# Reshaping a minibinder against TsaE

The starting design was an 83-residue helical minibinder, modelled against the tRNA threonylcarbamoyladenosine biosynthesis protein TsaE from the Bacteroidota/Chlorobiota group.

Target: MKLGKFTTKNQKETYDLGFRFADELKPGNVVALFGDLGAGKTEFIKGICAYFKVDELVNSPTFTIMNQYIGELDENEIPILHIDLYRIKKSSELKEIGFDEIIFSNDSIKLVEWADKAFGVLPPDTYSINISFKKNNENERIITID

Starting binder: EPTMTYEEALEALKRYLKWIKRKEGKKSKLYREYKKLVKLAEKEGKEKKIMLKILEEIAELVKGLPRVRKSVKKIAKAFEAAN

Predicted complex (target, then binder):
């Protein structure tokens, strides 16, 4: 899949884009998601999780900070760590939860919502997903994948 | 627009050094050259112009790794904005 800028017309297209993007992901990769509340970060993540055949209910772990799902890649189980940094207020809180060890691990795919809270902490090969609302259209999104 | 102090930028470069060591190995040319530039940043990088030059050299060094190069450029932009 070629990365870059996409326009999605609705929630289903945002989900489908996440599904298609997931083919780029391998164990150890990190995906950083940026965008305002309700922009579609979790819907994009649901698409990624569907690619990896996740059976669990996928919701943002705003209160627990992290959920772990079991995905499948080439008949092997792969941990998917869904992290939501919305409630993190200081970068020192990331250190307290052991974020470096989690985010730099080689055995999992990490999906990080509100990733601006981790600026400068993420691995250098992190994928960035920026989701914004298109002006004057509540259903459309502009999604930039880098 | 994110900003970074010298200390934050240096710490980010040190995290990347660990990542490069793991991916490329400690005997790789990339790791050894990157390590030299991080040490130079630690020694001389408190001066804005010197730090920006070092960050530019790092971006050129990692040009074969486009996402890594982009991440280094984000550090440089954030550092320039704060200093």
């Amino acid at each position: 899949m070629k990365l870059g800028k996409f326009t999605t017309k609705n929630q289903k297209e945002t989900y489908d884009l996440g599904f298609r993007f997931a083919d780029e992901l391998k164990p150890g990769n990190v995906v950083a998601l940026f965008g305002d509340l309700g922009a579609g970060k979790t819907e994009f993540i649901k698409g990624i999780c569907a690619y990896f055949k996740v059976d669990e209910l996928v919701n943002s772990p705003t209160f627990t900070i992290m959920n772990q799902y079991i995905g499948e890649l080439d008949e092997n189980e792969i941990p998917i760590l869904h992290i939501d940094l919305y409630r993190i207020k200081k970068s020192s809180e990331l250190k307290e939860i052991g974020f470096d060890e989690i985010i730099f691990s080689n055995d999992s795919i990490k999906l990080v919502e509100w990733a601006d809270k981790a600026f400068g902490v993420l691995p250098p090969d992190t994928y960035s997903i920026n989701i914004s609302f298109k002006k004057n259209n509540e259903n459309e999104r502009i999604i930039t994948i880098d | 627009e994110p900003t970074m102090t010298y200390e934050e930028a240096l710490e980010a470069l040190k995290r990347y050094l660990k990542w490069i060591k793991r991916k490329e190995g400690k005997k790789s040319k990339l790791y050894r050259e990157y390590k030299k530039l991080v040490k130079l940043a630690e020694k001389e990088g408190k001066e804005k112009k010197i730090m920006l030059k070092i960050l530019e050299e790092i971006a050129e060094l990692v040009k074969g790794l486009p996402r890594v190069r982009k991440s280094v450029k984000k550090i440089a932009k954030a550092f320039e904005a704060a200093n």

The binder's first and fourth helices met a target loop running from Phe119 to Thr126. Its Tyr16, Trp19, Val68 and Ser71 gathered around the target's Pro124, while its Pro2, Met4 and Ala78 lay against Phe119. Throughout, residues numbered above 83 belong to the target, and the rest to the binder.

All structures and outcomes here came from computational predictions of the complex, and none was measured. Each round began from the working design, the best one so far.

## Round 1: Aspartate in place of Arg15 and Ser71

Arg15 formed a salt bridge with the target's Asp100 and touched Val121, while Ser71 hydrogen-bonded to Pro124's backbone. With aspartate at both positions, the modelled interface deteriorated sharply, and no reliable pose emerged. The target's Asp100 and Asp125 may have repelled the added negative charges.

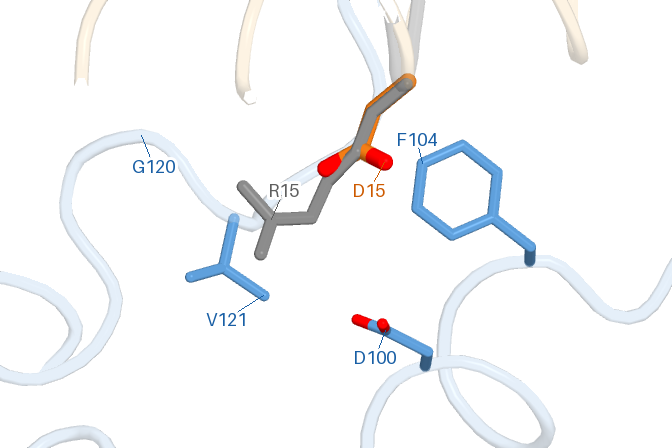
Aspartate (orange) in place of Arg15 (gray), overlaid on the earlier pose, with target Asp100 and Val121 in blue. These views use one predicted model apiece and draw its polar contacts as dashes; some don't hold up in repeat predictions, and the text doesn't count them.

## Round 2: Asparagine in place of Thr5, lysine in place of Glu57

Neither Thr5, in a loop, nor Glu57, in the third helix, had a steady partner on the target. The modelled interface improved, and both swaps entered the working design. The new residues also lacked steady partners, so contacts did not explain the gain.

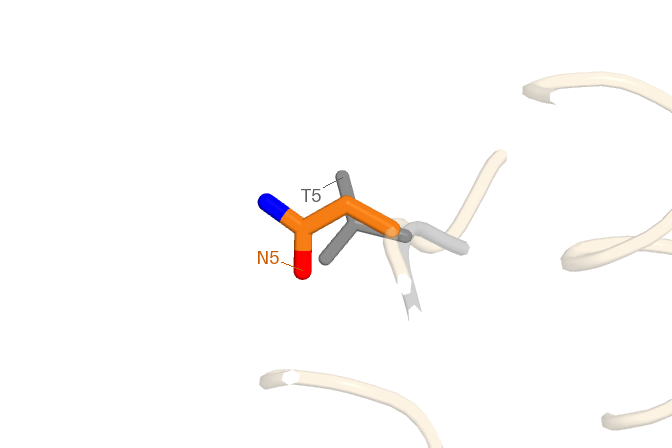
Asparagine in place of Thr5, with no target residue close enough to draw.

## Round 3: Leucine in place of Arg15, glutamine in place of Arg67

Arg15 now rested on Val121, while Arg67 lay against Asp125 and Tyr127 and hydrogen-bonded to Asp125's backbone. Replacing both made the modelled interface deteriorate badly, leaving the binder's placement uncertain. At least one of these long, positive side chains probably mattered.

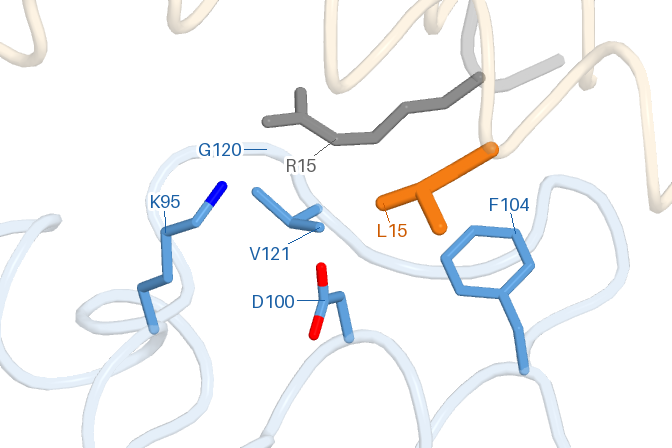
Leucine in place of Arg15, with target Asp100, Phe104 and Val121.

## Round 4: Glutamate in place of Arg67, tyrosine in place of Lys70

Arg67 held Asp125's backbone, and Lys70 formed a salt bridge with Asp146. A large deterioration followed, with no dependable pose. Together the swaps turned a positive patch negative, probably a poor match for the target's aspartates.

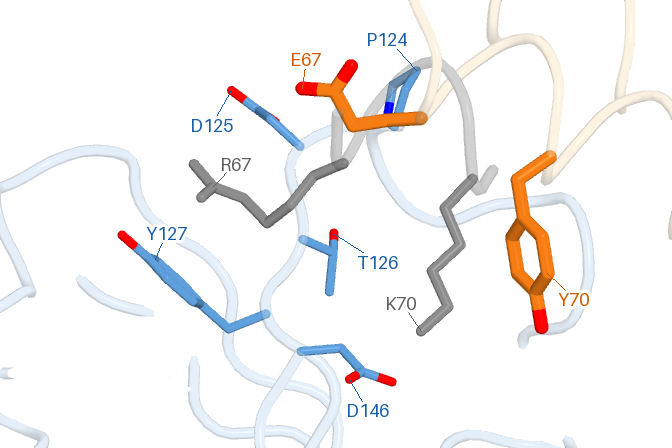
Glutamate in place of Arg67 and tyrosine in place of Lys70, with target Asp125, Tyr127 and Asp146.

## Round 5: Lysine in place of Met4, tryptophan in place of Arg22

Met4 leaned on Phe119, and Arg22 donated a hydrogen bond to Phe104's backbone. The modelled interface deteriorated severely, and the binder could not be placed with confidence. Either a charge beside Phe119 or a bulky ring near Phe104 could have been responsible.

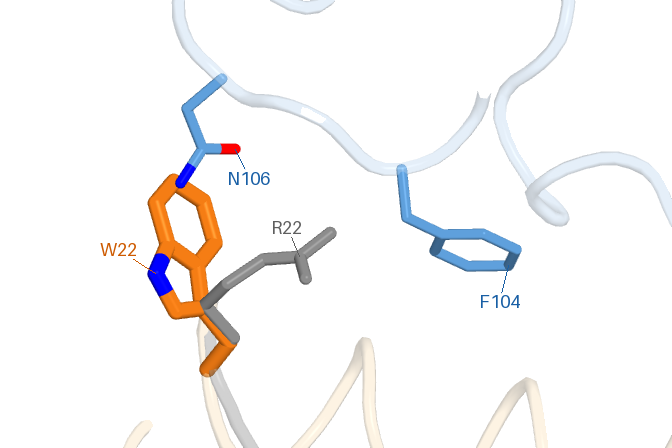
Tryptophan in place of Arg22, overlaid on the earlier pose, with target Phe104 and Asn106.

## Round 6: Lysine in place of Arg22 and Arg67

These arginines bonded to the target's backbone at Phe104 and Asp125, respectively. With lysines, the modelled interface deteriorated. Lys22 bonded to Asn106 instead, while Lys67 still touched Asp125 and Tyr127 but lost the hydrogen bond. Positive charge alone was apparently not enough.

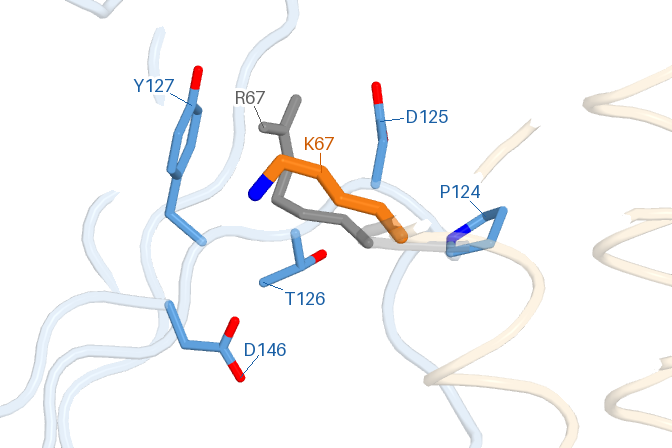
Lysine in place of Arg67, with target Asp125 and Tyr127.

## Round 7: Methionine in place of Tyr16

Tyr16 sat against the target's Pro124. This single swap caused the modelled interface to deteriorate greatly, with no convincing pose left. Aromatic rings stack well on proline, and flexible methionine probably could not supply the same flat surface.

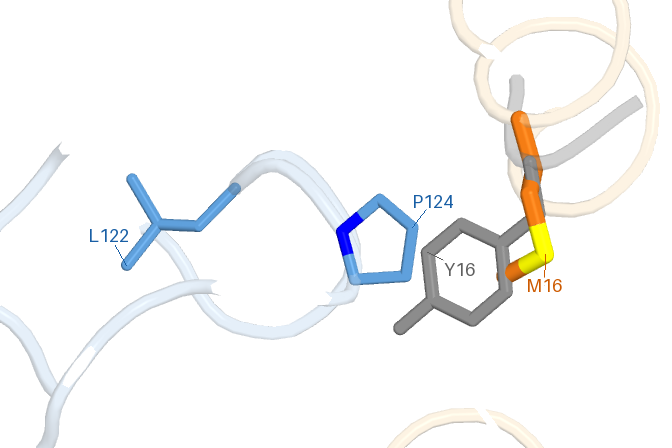
Methionine in place of Tyr16, with target Leu122 and Pro124.

## Round 8: Leucine in place of Arg22, tyrosine in place of Arg67

The working design still had both arginines, bonded to the backbones of Phe104 and Asp125. After the swaps, the modelled interface deteriorated steeply, and its geometry was uncertain. Leucine's side chain cannot hydrogen-bond, and rigid tyrosine may have fitted poorly, but their effects were not separated.

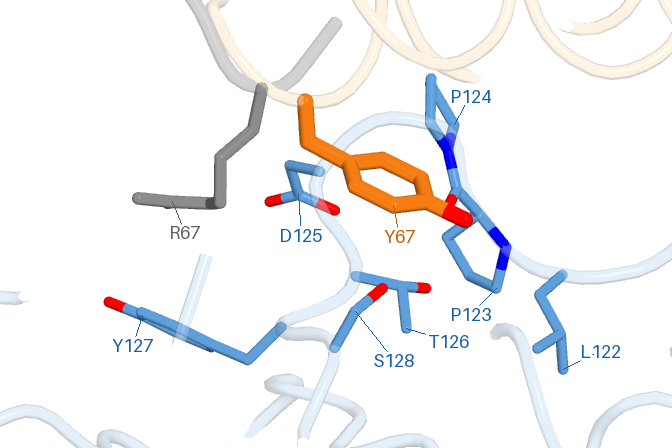
Tyrosine in place of Arg67, overlaid on the earlier pose, with target Asp125 and Tyr127.

## Round 9: Threonine in place of Ala12, glutamine in place of Arg22

Ala12 only grazed Gly120, while Arg22 bonded to Phe104's backbone. The modelled interface improved greatly, and both swaps were kept. Thr12 settled against Gly120 and hydrogen-bonded to its backbone, whereas Gln22 merely brushed Phe104 and Asn106. Glycine leaves its backbone accessible, making threonine's hydroxyl a plausible source of the gain, though neither swap was tested alone. Arg22 was evidently dispensable here.

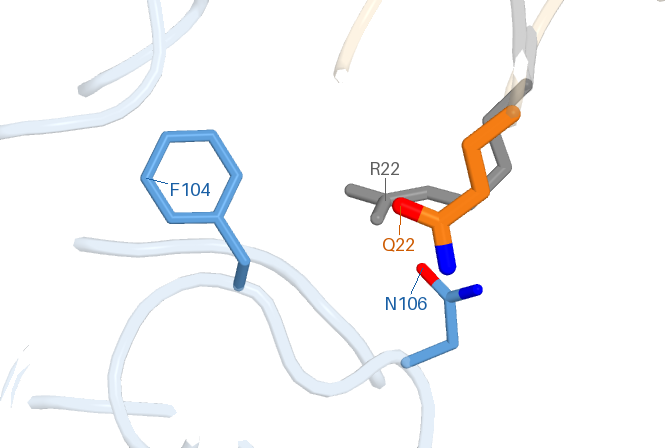
Glutamine in place of Arg22, with target Phe104 and Asn106.

## Round 10: Lysine in place of Arg67, glycine in place of Ala78

Arg67 now hydrogen-bonded to Tyr127 as well as Asp125's backbone, and Ala78 touched Phe119. The modelled interface deteriorated markedly. Lys67 made neither bond, Gly78 had no steady contact, and the binder's Val68 lost touch with Asp125. Beyond these losses, glycine may have loosened the helix.

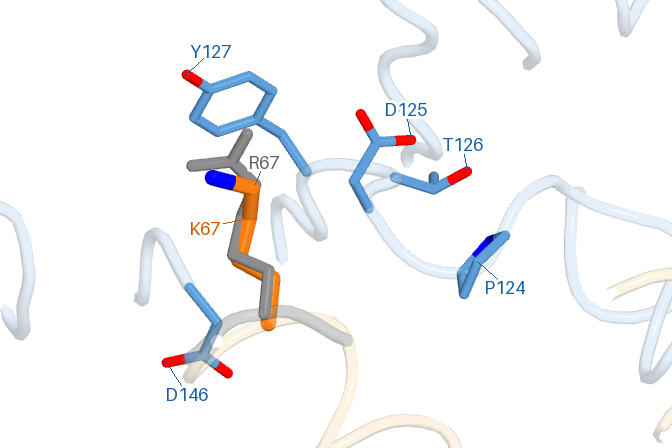
Lysine in place of Arg67, with target Asp125, Tyr127 and Asp146.

## Round 11: Serine in place of Met4

Met4 reached from the binder's opening loop to Phe119. With serine there, the modelled interface deteriorated sharply. Ser4 found no lasting partner, suggesting that a short, polar side chain could not cover the target's greasy ring.

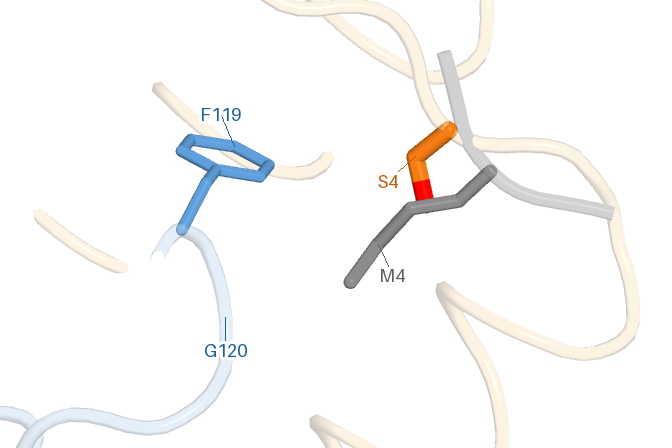
Serine in place of Met4, with target Phe119 and Gly120.

## Round 12: Asparagine in place of Arg67

Arg67, bonded to Asp125 and Tyr127, was this time changed alone. The result was a large deterioration of the modelled interface. Asn67 touched only Asp125, without either hydrogen bond, and Val68 again lost its contact there. Asparagine can donate hydrogen bonds but probably lacked the reach.

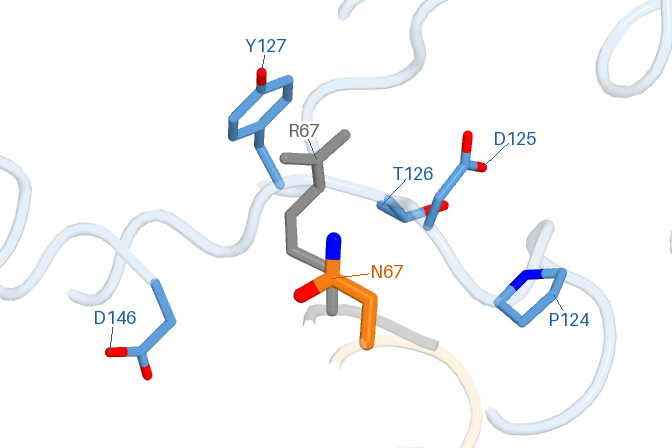
Asparagine in place of Arg67, with target Asp125 and Tyr127.

## Round 13: Aspartate in place of Lys23, glutamate in place of Lys74

Both lysines were peripheral, with Lys23 skimming Asn106 and Lys74 skimming Phe119 and Ser128. The modelled interface deteriorated. Asp23 had no steady contact, although Glu74 lay against Phe119 and the binder's Gln22 gained a hydrogen bond to Asn106. Extra negative charge near an acidic surface may have outweighed those gains.

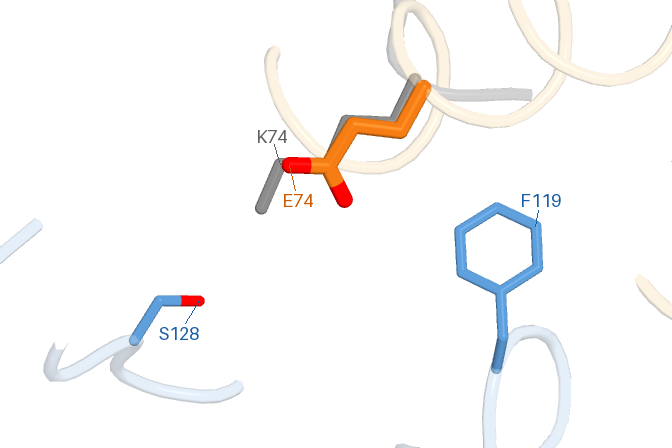
Glutamate in place of Lys74, with target Phe119 and Ser128.

## Round 14: Tyrosine in place of Arg15, phenylalanine in place of Tyr16

Arg15 paired with Asp100 and touched Val121, and Tyr16 rested on Pro124. Here the modelled interface deteriorated heavily. Phe16 stayed on Pro124, while Tyr15 spread across Asp100, Phe104, Val121 and Leu122, and the binder's Lys18 took over the salt bridge. However, Pro2 and Met4 left Phe119, and Thr12 lost its bond to Gly120. The binder seemed to have shifted, trading useful contacts for poorer ones.

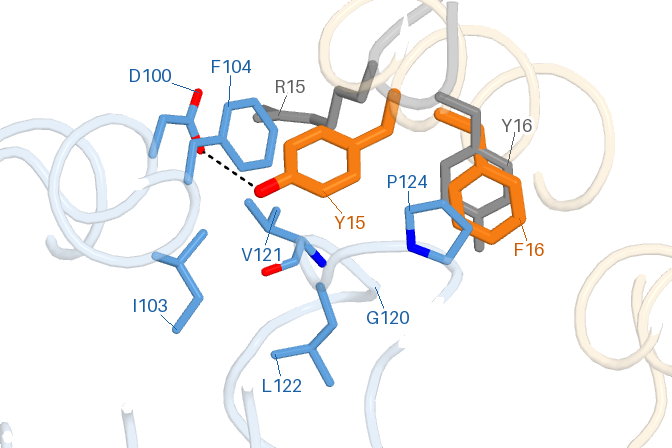
Tyrosine in place of Arg15 and phenylalanine in place of Tyr16, with target Asp100, Phe104, Val121 and Pro124.

## Round 15: Tryptophan in place of Tyr16

Tyr16's ring lay against Pro124. With tryptophan, the modelled interface improved, and the swap joined the working design. Trp16 kept the proline contact and hydrogen-bonded to Leu122's backbone, while the binder's Ile75 reached Phe119. The indole probably suited this spot by combining a broad aromatic face with an NH donor.

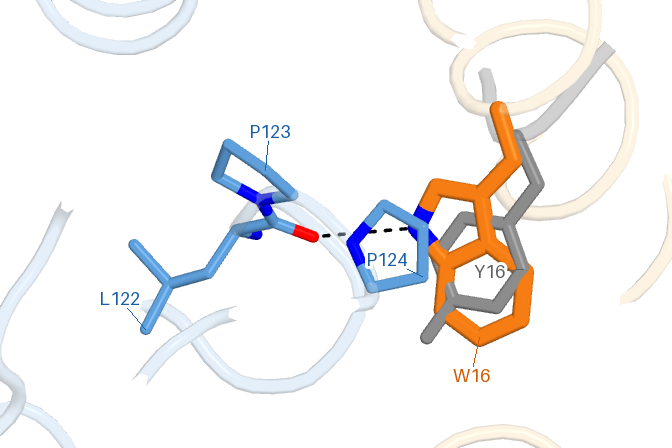
Tryptophan in place of Tyr16, with target Leu122, Pro123 and Pro124.

## Round 16: Valine in place of Arg15, glutamine in place of Lys23

Arg15 still engaged Asp100 and Val121, and Lys23 now hydrogen-bonded to Asn106. These swaps made the modelled interface deteriorate substantially. Gln23 preserved its bond, and Val15 touched Phe104 and Val121 but offered Asp100 no charge. Elsewhere, Gln22 gained a bond to Phe104's backbone and Lys74 lost one to Ser128. The missing salt bridge was a likely contributor.

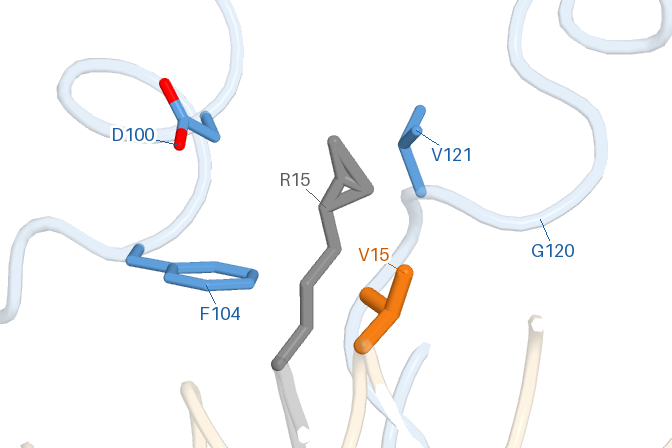
Valine in place of Arg15, with target Asp100, Phe104 and Val121.

## Round 17: Phenylalanine in place of Met4, methionine in place of Arg67

Met4 covered Phe119, while Arg67 bonded to Asp125 and Tyr127 and also touched Asp146. The modelled interface deteriorated drastically, leaving no trustworthy pose. Methionine lacks arginine's charge and hydrogen-bond donors, which could explain the loss, although phenylalanine's share remained unknown.

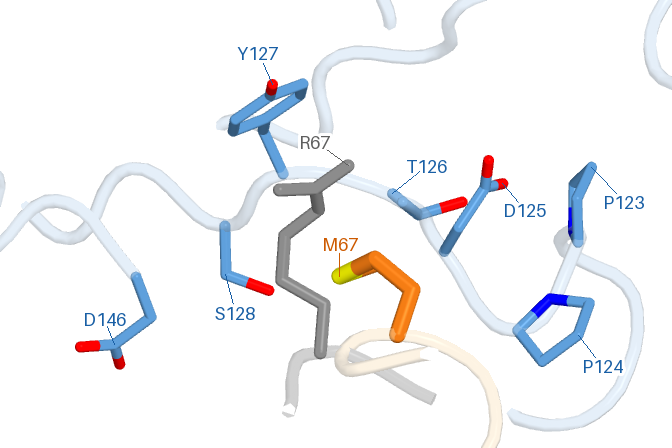
Methionine in place of Arg67, overlaid on the earlier pose, with target Asp125, Tyr127 and Asp146.

## The final design

The best design came from round 15 and carried Asn5, Thr12, Trp16, Gln22 and Lys57. Its interface was confidently predicted and greatly improved over the start.

Final binder: EPTMNYEEALETLKRWLKWIKQKEGKKSKLYREYKKLVKLAEKEGKEKKIMLKILEKIAELVKGLPRVRKSVKKIAKAFEAAN

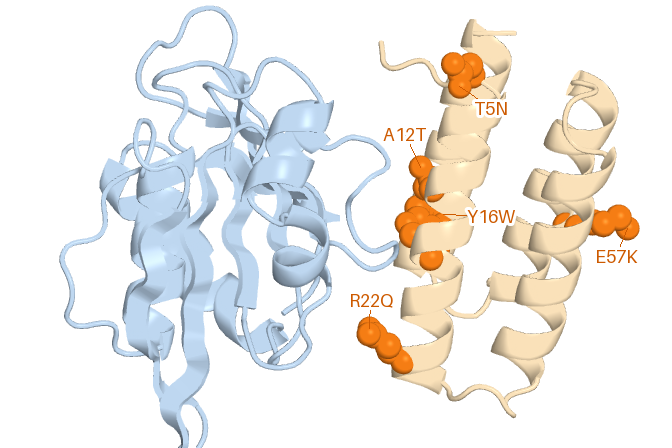
The final complex, with the target pale blue, the binder pale orange and the changed side chains as orange spheres.

## What TsaE wanted from a binder

The predictions favored nonpolar cover for the target's Pro124 and Phe119, combined with hydrogen bonds to the same loop's backbone. Around Pro124, that meant an aromatic ring at binder position 16, preferably tryptophan, supported by Trp19, Val68 and Ser71. At Phe119, it meant a long, nonpolar Met4 alongside Pro2, Ile75 and Ala78. Thr12, bonding to Gly120, was favored in combination with Gln22.

They also favored positive side chains facing the target's aspartates: Arg15 at Asp100, Arg67 at Asp125 and Tyr127, and Lys70 at Asp146. The case was clearest for Arg67, the only one of these changed alone.

The swaps to avoid, by these predictions, were those that removed the ring at position 16, made position 4 small and polar, or replaced Arg15 or Arg67. Paired swaps that brought acidic residues to the interface also consistently fared worse.